Researcher: A glutamate stands out among the mostly hydrophobic strand residues at a site on the ubiquitin-like domain of mouse Ubiquitin-associated domain-containing protein 1.

That domain is the target: LRLHICAADGAEWLEEATEDTSVEKLKESCLKHGAHGSLEDPKNVTHHKLIHAASERVLSDSKTILEENIQDQDVLLLIKKRVPS

The starting binder is a nanobody: QWQLVESGGGLVQAGGSLRLSCTASGFTFSRFFFGWYRQTAGNEREWVAFITGSGLTEYADSVEGRFTISRDNAKNTVYLQMNSLKPEDTAVYYCAAFYLDRAVRRIDFYWGQGTPVTVSS

Folding the sequences together gives this model.
């Protein structure tokens, strides 16, 4: 599967995944490939969410692409969310 | 055809509040996701808040707990309620709308003109 990733800052790119790829692993890949300068920490998976754009659903980290019913070329939104300080 | 018009910016003292508005026209408002962004001179635009068509919201760490994004689909308007303002919140604030075009699998991004906010100490 090729998935269209859009970050909240407007950046767009493609991620490749298989049906067996977990959402957690997909987030790791997005953070690594979606380099937006020094502001992004690739190890900070728990501080980001993936949202399935068409259904407006927050994807569960423990589920796979197949389990979340993600289709080839779907758009996913990568949103940074942090615990309030 | 389509337009995004921000309003509500101005000068406010630290600790104060402002409510920004973004009125959209020329398209079906309920099908768009919206965001607020801000920019200081010499820097890239910084994401502030985001709201989906169904009302799911997310916030940048620097504003969470202080800012609230909302939408009124009947008025074609998105709001940013900004409380407990700090001098570092000074920026030009932009509304953005984006639409998923499933037929061509792309996101179209539309910007407003910006509304300046100055927070004095």
């Amino acid at each position: 599967l090729r998935l269209h990733i859009c970050a909240a800052d407007g950046a767009e790119w493609l991620e490749e995944a298989t049906e067996d790829t977990s959402v957690e692993k997909l987030k790791e890949s997005c953070l690594k490939h979606g380099a937006h300068g020094s502001l992004e920490d690739p190890k900070n998976v728990t501080h980001h969410k993936l949202i399935h754009a068409a259904s407006e659903r927050v994807l569960s980290d423990s589920k796979t692409i197949l389990e979340e019913n993600i289709q080839d070329q779907d758009v996913l939104l990568l949103i940074k969310k942090r615990v309030p300080s | 055809q389509w337009q995004l018009v921000e309003s509500g910016g101005g000068l406010v003292q630290a600790g104060g509040s402002l409510r920004l508005s973004c009125t959209a026209s020329g398209f079906t408002f309920s099908r768009f996701f919206f965001g607020w962004y801000r920019q200081t001179a010499g820097n890239e635009r910084e994401w502030v808040a985001f709201i989906t068509g169904s009302g799911l919201t997310e916030y940048a760490d620097s504003v969470e707990g202080r800012f609230t994004i909302s939408r009124d689909n009947a008025k074609n308007t998105v709001y940013l309620q900004m409380n407990s303002l700090k001098p570092e919140d000074t920026a030009v604030y932009y509304c953005a709308a984006f639409y998923l075009d499933r037929a061509v699998r792309r996101i179209d991004f539309y910007w407003g003109q910006g509304t300046p906010v100055t927070v004095s100490s």

Modeller: All structures and binding changes here are computed predictions, unconfirmed by measurement. Numbering runs sequentially along each chain, with no antibody scheme.

Researcher: Does F33L/G53H, in the binder's CDR1 and CDR2 loops, weaken binding?

Modeller: Yes, it is predicted to. Position 33 loses its ring while position 53 gains one. Neither this design nor the start has a reliable placement on the target, so contacts can't explain the drop.

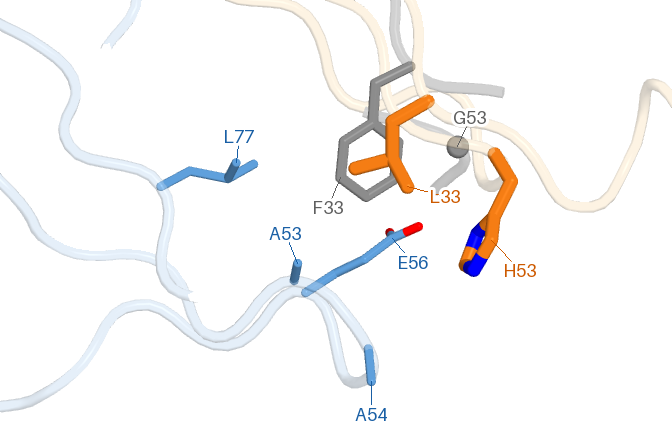
F33L/G53H near target Ala53, Ala54, Glu56 and Leu77, with old side chains gray, new ones orange and target residues blue. Here and below, any dashes link polar atoms that lie close in one sampled model; some don't hold up in repeat predictions, and the text doesn't count them.

Researcher: I only have budget for variants that improve binding. Does F33H/G53P qualify?

Modeller: It doesn't; predicted binding goes down. Histidine is more polar than phenylalanine, and proline restricts a backbone that glycine leaves flexible, but without a dependable pose I can't blame either.

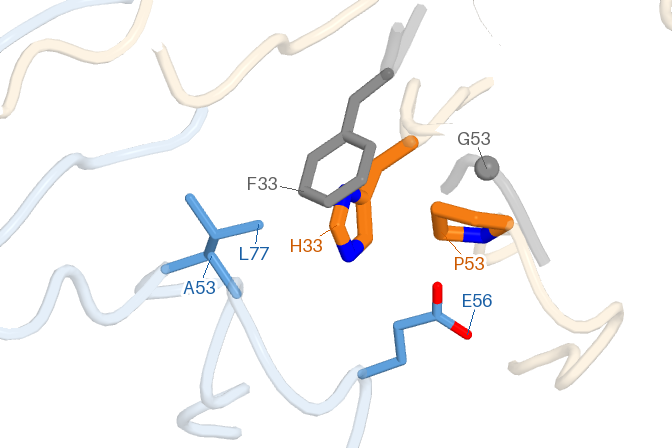
F33H/G53P near target Ala53, Glu56 and Leu77.

Researcher: Assess whether E58D/R105T, in CDR2 and CDR3, is likely to gain or lose affinity.

Modeller: Likely neither; predicted affinity holds. Shortening the acid and removing a positive charge leave the placement uncertain, and the start stays.

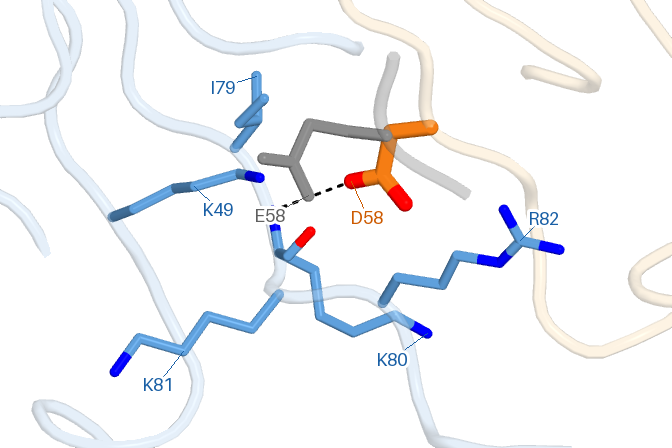
E58D near target Lys49, Ile79 and Lys81.

Researcher: Could you tell me how binding shifts, if at all, with F33N/E58W?

Modeller: It shifts downward in the prediction. A small amide replaces the CDR1 ring and a bulky indole replaces the CDR2 acid, again with no trustworthy contacts to interpret.

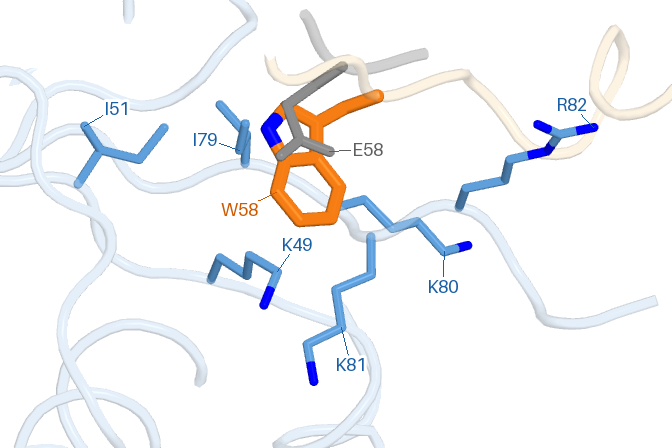
E58W near target Lys49, Ile51 and Ile79.

Researcher: Does G53N/R102A weaken binding?

Modeller: Yes, modelled binding weakens. CDR2 gains an amide and CDR3 loses a long, charged side chain. The pose remains unresolved, and the start is still the best design so far.

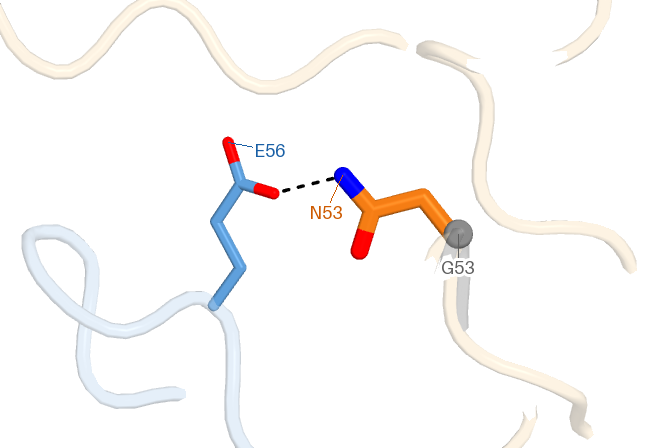
G53N near target Glu56, with the old binder laid onto the new pose.

Researcher: Does R31T/F33M, both in CDR1, qualify for my budget?

Modeller: It qualifies; predicted binding goes up sharply. The binder now has a credible pose, with its Met33 against target Glu56 and its Thr31 just grazing that residue. Flexible methionine may fit along the glutamate better than a ring or branched side chain, though losing the arginine could matter too. This becomes the best design so far.

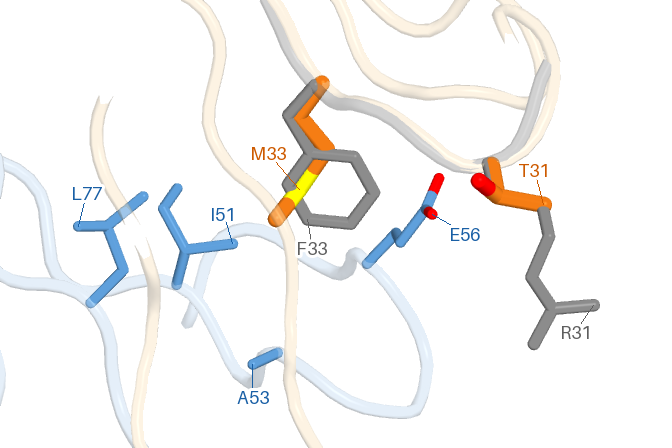
R31T/F33M near target Ile51, Ala53, Glu56 and Leu77, with the old binder laid onto the new pose.

Researcher: On that background, is L56N/L100F likely to gain or lose affinity?

Modeller: Likely to gain, by the prediction. In CDR3, binder Phe100 covers target Ala53, Ala54 and Val75 as leucine does, and its broad ring may suit those small hydrophobic residues better. In CDR2, Asn56 gives up leucine's faint contact with target Val58, while binder Arg105 leaves target His4 and Gln73. Neither swap is isolated, and both carry forward.

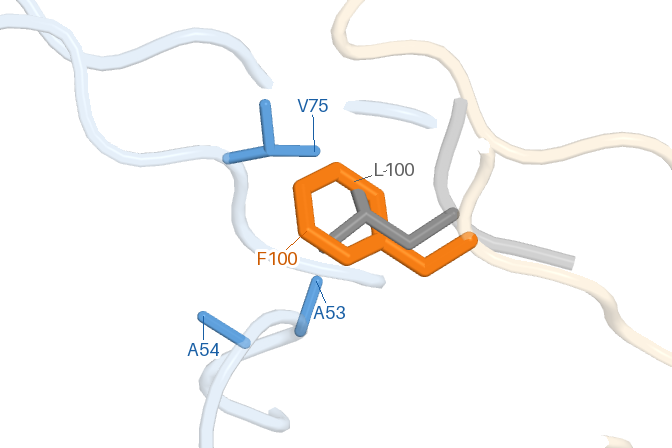
L100F beside target Ala53, Ala54 and Val75.

Researcher: How does binding shift, if at all, with E58M/F100L?

Modeller: Computed binding shifts downward. Binder position 58 trades its salt bridge to target Lys49 for packing on Lys49 and Ile51, keeping Val58. Leu100 meets the same patch as the ring, but binder Trp47 and Phe98 lose their packing on target Lys81 and Ile79, respectively. That fits a preference for a ring at 100, although Met58 may share the blame.

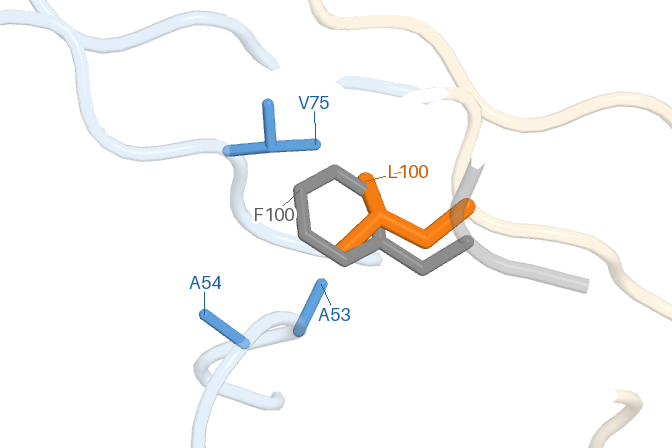
F100L beside target Ala53, Ala54 and Val75.

Researcher: Does M33Y/F98I weaken binding?

Modeller: Yes, the predicted loss is large. Binder Tyr33 keeps target Glu56, reaches Ile51 and hydrogen-bonds to the Ala53 backbone. In CDR3, Phe98 rests on target Leu77 and Ile79, whereas Ile98 only brushes Leu77. Lost hydrophobic cover or an awkward fit at 33 may outweigh the hydrogen bonds gained here and elsewhere.

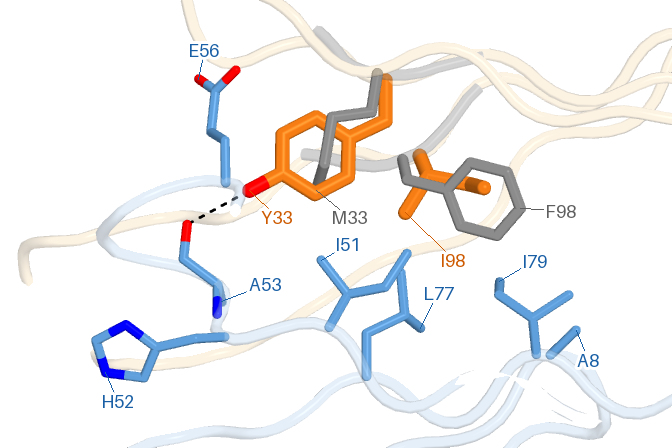
M33Y/F98I among target Ile51, Ala53, Glu56, Leu77 and Ile79.

Researcher: I can still only pay for improvements. Does F50R/F109H qualify?

Modeller: It doesn't; predicted binding falls steeply, and the pose becomes unreliable. In the best design so far, CDR2's Phe50 lies on target Ile51, Leu77 and Ile79, and CDR3's Phe109 on target Cys6, Ala7, Ala8 and Leu77. Both patches are nonpolar, so burying arginine's charge is a plausible cost, though histidine may contribute.

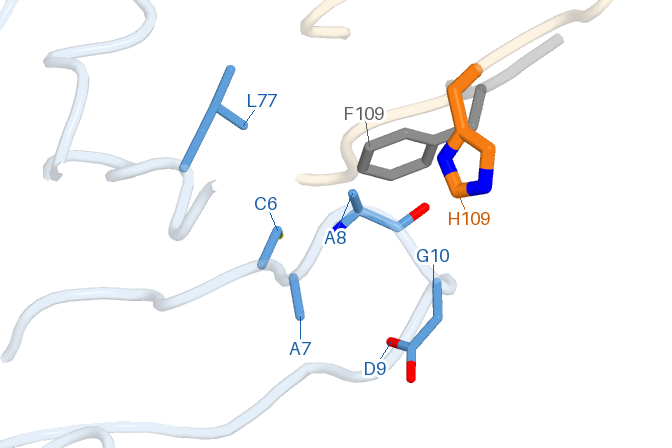
F109H near target Cys6, Ala7, Ala8 and Leu77.

Researcher: Assess whether F50M/T52Y, both in CDR2, is likely to gain or lose affinity.

Modeller: It is expected to lose a great deal. Binder Met50 only skims target Ile51 and Ile79 and misses Leu77, while Tyr52 meets target Glu56 as threonine does. The framework also loses some packing on the target's tail, despite a new salt bridge nearby. Hydrophobicity alone may be insufficient at 50, or tyrosine may be too bulky at 52.

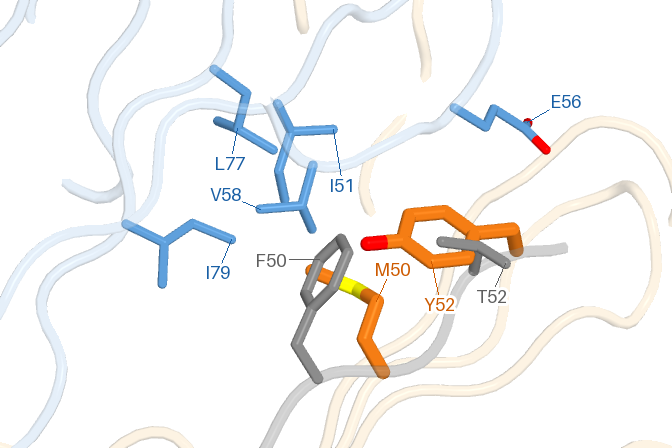
F50M/T52Y beside target Ile51, Glu56, Leu77 and Ile79.

Researcher: Can you tell me how binding shifts with R105I/F109W, both in CDR3?

Modeller: It shifts far downward in the prediction, with no settled pose. Binder Arg105 has only a glancing contact with target Val75 to lose, while Phe109 is well seated around target Cys6 and Leu77. I suspect tryptophan is too large there, but the swaps aren't separated.

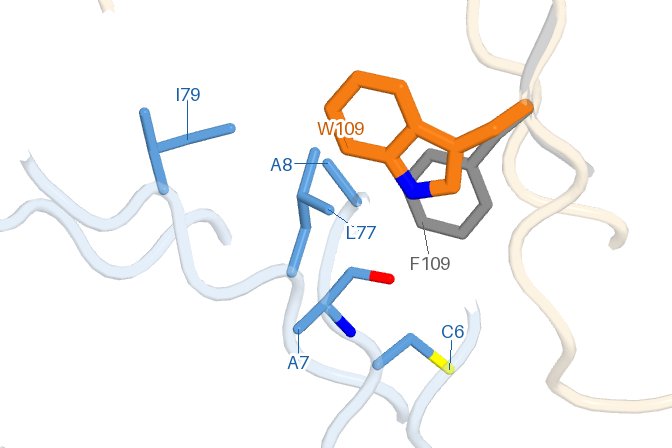
F109W near target Cys6, Ala8 and Leu77, with the variant laid onto the earlier design's pose.

Researcher: Does R102Y/R105W weaken binding?

Modeller: Yes, severely, as modelled. Binder Arg102 lies against target Ala54 and hydrogen-bonds to its backbone; with both arginines replaced, no reliable placement emerges. Rigid aromatics may be unable to reproduce arginine's flexible reach.

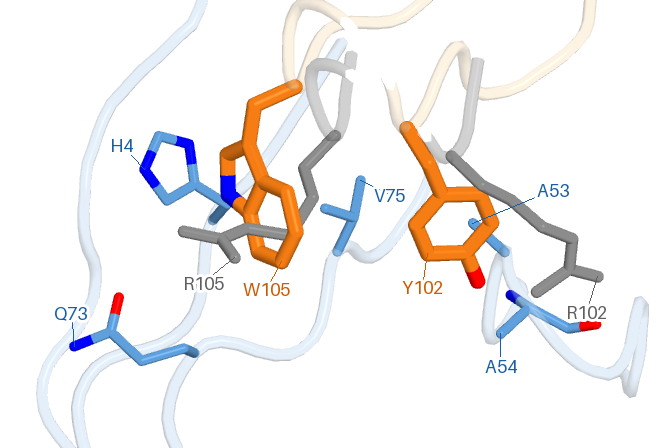
R102Y/R105W near target Ala54, Gln73 and Val75, with the variant laid onto the earlier design's pose.

Researcher: Does G53S/F109H earn a place in my budget?

Modeller: It doesn't; predicted binding is flat. Binder Ser53 keeps glycine's backbone hydrogen bond to target Glu56 and adds one from its side chain. His109 loses phenylalanine's packing and merely grazes target Ala8, Asp9 and Gly10, while binder Phe98 and Trp111 pick up target Ala8. Gains may offset losses, and histidine's tolerance here points toward Arg50 in the earlier F50R/F109H drop. Neither swap is kept.

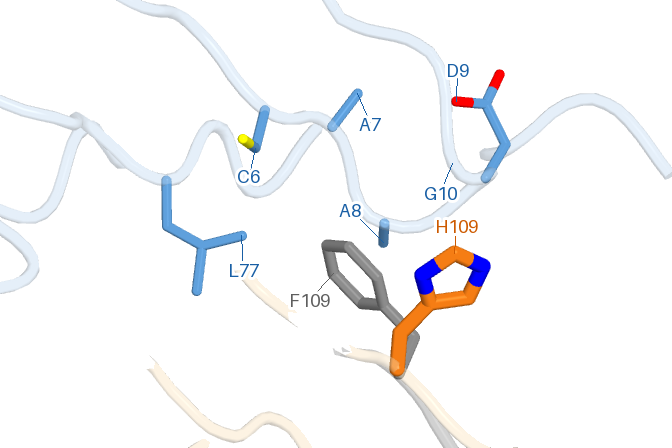
F109H beside target Ala8, Asp9, Gly10 and Leu77.

Researcher: Is G53N/R105W likely to gain or lose affinity?

Modeller: Likely to lose heavily, the prediction says. Binder Asn53 packs against target Glu56 and hydrogen-bonds to it, but glycine's backbone bond is gone. Trp105 sits more firmly on target Val75 and bonds to the Gln73 backbone. These contacts don't readily explain so large a loss, though each swap also appears in another losing design.

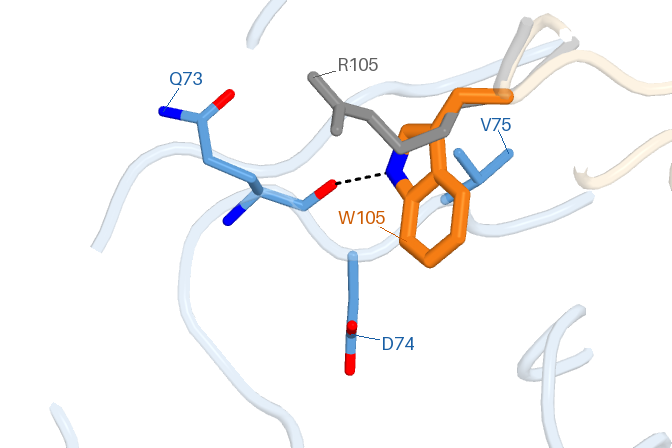
R105W beside target Gln73, Asp74 and Val75.

Researcher: How does binding shift, if at all, with T31I/F100H?

Modeller: It doesn't shift appreciably in the prediction, so the best design so far stands. Binder Ile31 loses threonine's marginal touch on target Glu56, and His100 covers target Ala53, Ala54 and Val75 as phenylalanine does. A flat ring may matter more there than strong hydrophobicity.

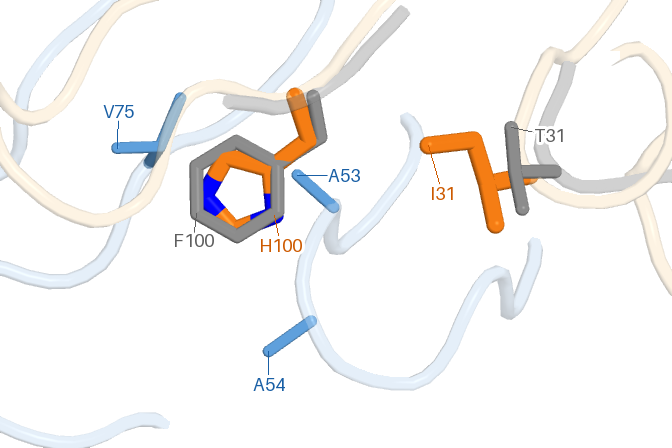
T31I/F100H with target Ala53, Ala54 and Val75.

Researcher: Does R106Y/F109Y, in CDR3, weaken binding?

Modeller: Yes, computed binding drops greatly, and the pose turns uncertain. Replacing binder Arg106 removes the charge that pairs with target Glu12, and Tyr109 adds a hydroxyl to a ring that otherwise sits on a nonpolar patch. Either could be responsible.

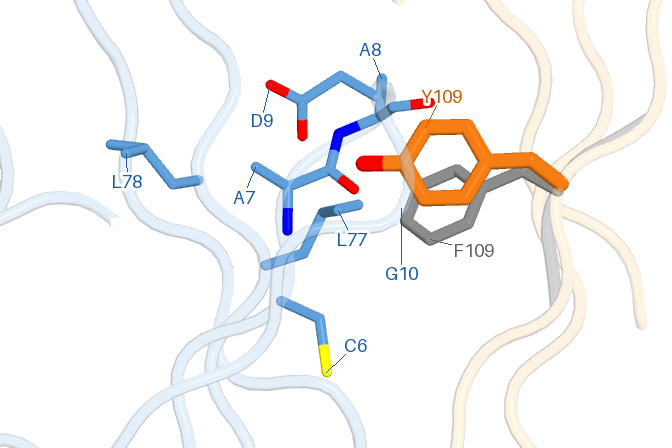
F109Y near target Cys6, Ala7, Ala8 and Leu77, with the variant laid onto the earlier design's pose.

Researcher: Under the same budget rule, does G53S/E58L qualify?

Modeller: It qualifies; predicted binding goes up. Binder Ser53 again adds a hydrogen bond to target Glu56 while preserving the backbone one. Leu58 gives up the salt bridge but packs on target Lys49 and Val58, plausibly using lysine's hydrocarbon stem. Binder Ile107 gains target Ala53, and Phe98 leaves target Ile79. The credit belongs to the pair, and both carry forward.

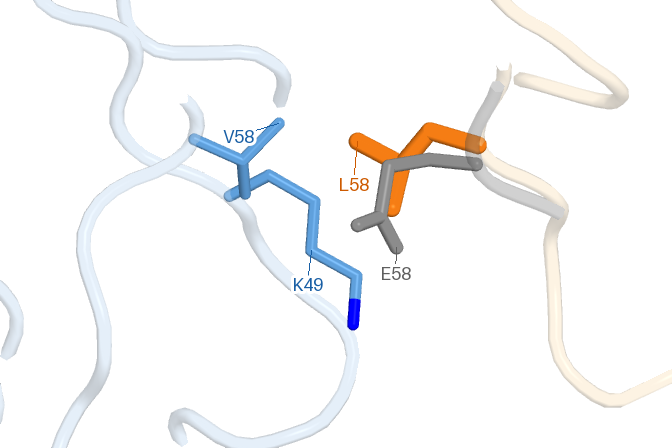
E58L beside target Lys49 and Val58.

Researcher: Assess whether L58I/R105Q is likely to gain or lose affinity from there.

Modeller: Likely neither; modelled affinity holds, and the swaps aren't kept. Binder Ile58 meets target Lys49 and Val58 as leucine does. Arg105, which by now hydrogen-bonds to the backbone of target Gln73, becomes a glutamine that hardly reaches target Val75, suggesting that bond is dispensable.

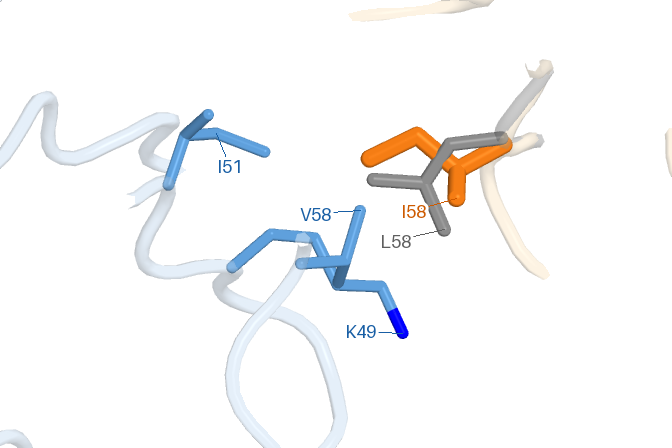
L58I beside target Lys49, Ile51 and Val58.

Researcher: Which design is best overall?

Modeller: The one carrying R31T/F33M/G53S/L56N/E58L/L100F, which has a confidently modelled interface and is predicted to bind far better than the start.

Its sequence is: QWQLVESGGGLVQAGGSLRLSCTASGFTFSTFMFGWYRQTAGNEREWVAFITSSGNTLYADSVEGRFTISRDNAKNTVYLQMNSLKPEDTAVYYCAAFYFDRAVRRIDFYWGQGTPVTVSS

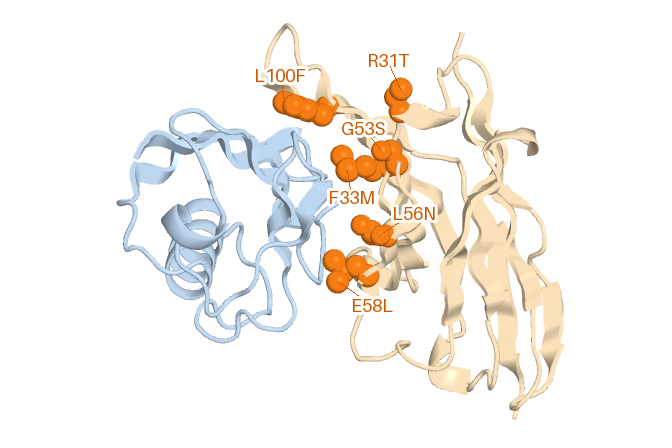
The final complex, with the target pale blue, the binder pale orange and side chains that differ from the start as orange spheres.

Researcher: What does this target want from a binder?

Modeller: The predictions favor aromatic cover over its hydrophobic strands: binder Phe50 on target Ile51, Leu77 and Ile79, Phe98 on target Leu77, and Phe109 on target Cys6 through Ala8 and Leu77. A ring at binder position 100, phenylalanine or histidine, suits target Ala53, Ala54 and Val75, with binder Ile107 alongside.

Around target Glu56, they favor flexible Met33 and small, polar Thr52 and Ser53 on the binder. Leucine or isoleucine at binder position 58 suits target Lys49 and Val58. Binder Arg102 and Arg106 hold target Ala54 and Glu12, respectively, while framework Arg45 and Trp47 form backbone bonds with the target's tail.

Because the swaps come in pairs, individual preferences are inferences. Still, the predictions argue against replacing the binder's rings at 50 and 98, enlarging the one at 109, or putting bulky aromatics at 52, 102, 105 or 106. Extra hydrogen bonds alone don't ensure better predicted binding, especially when hydrophobic packing is lost.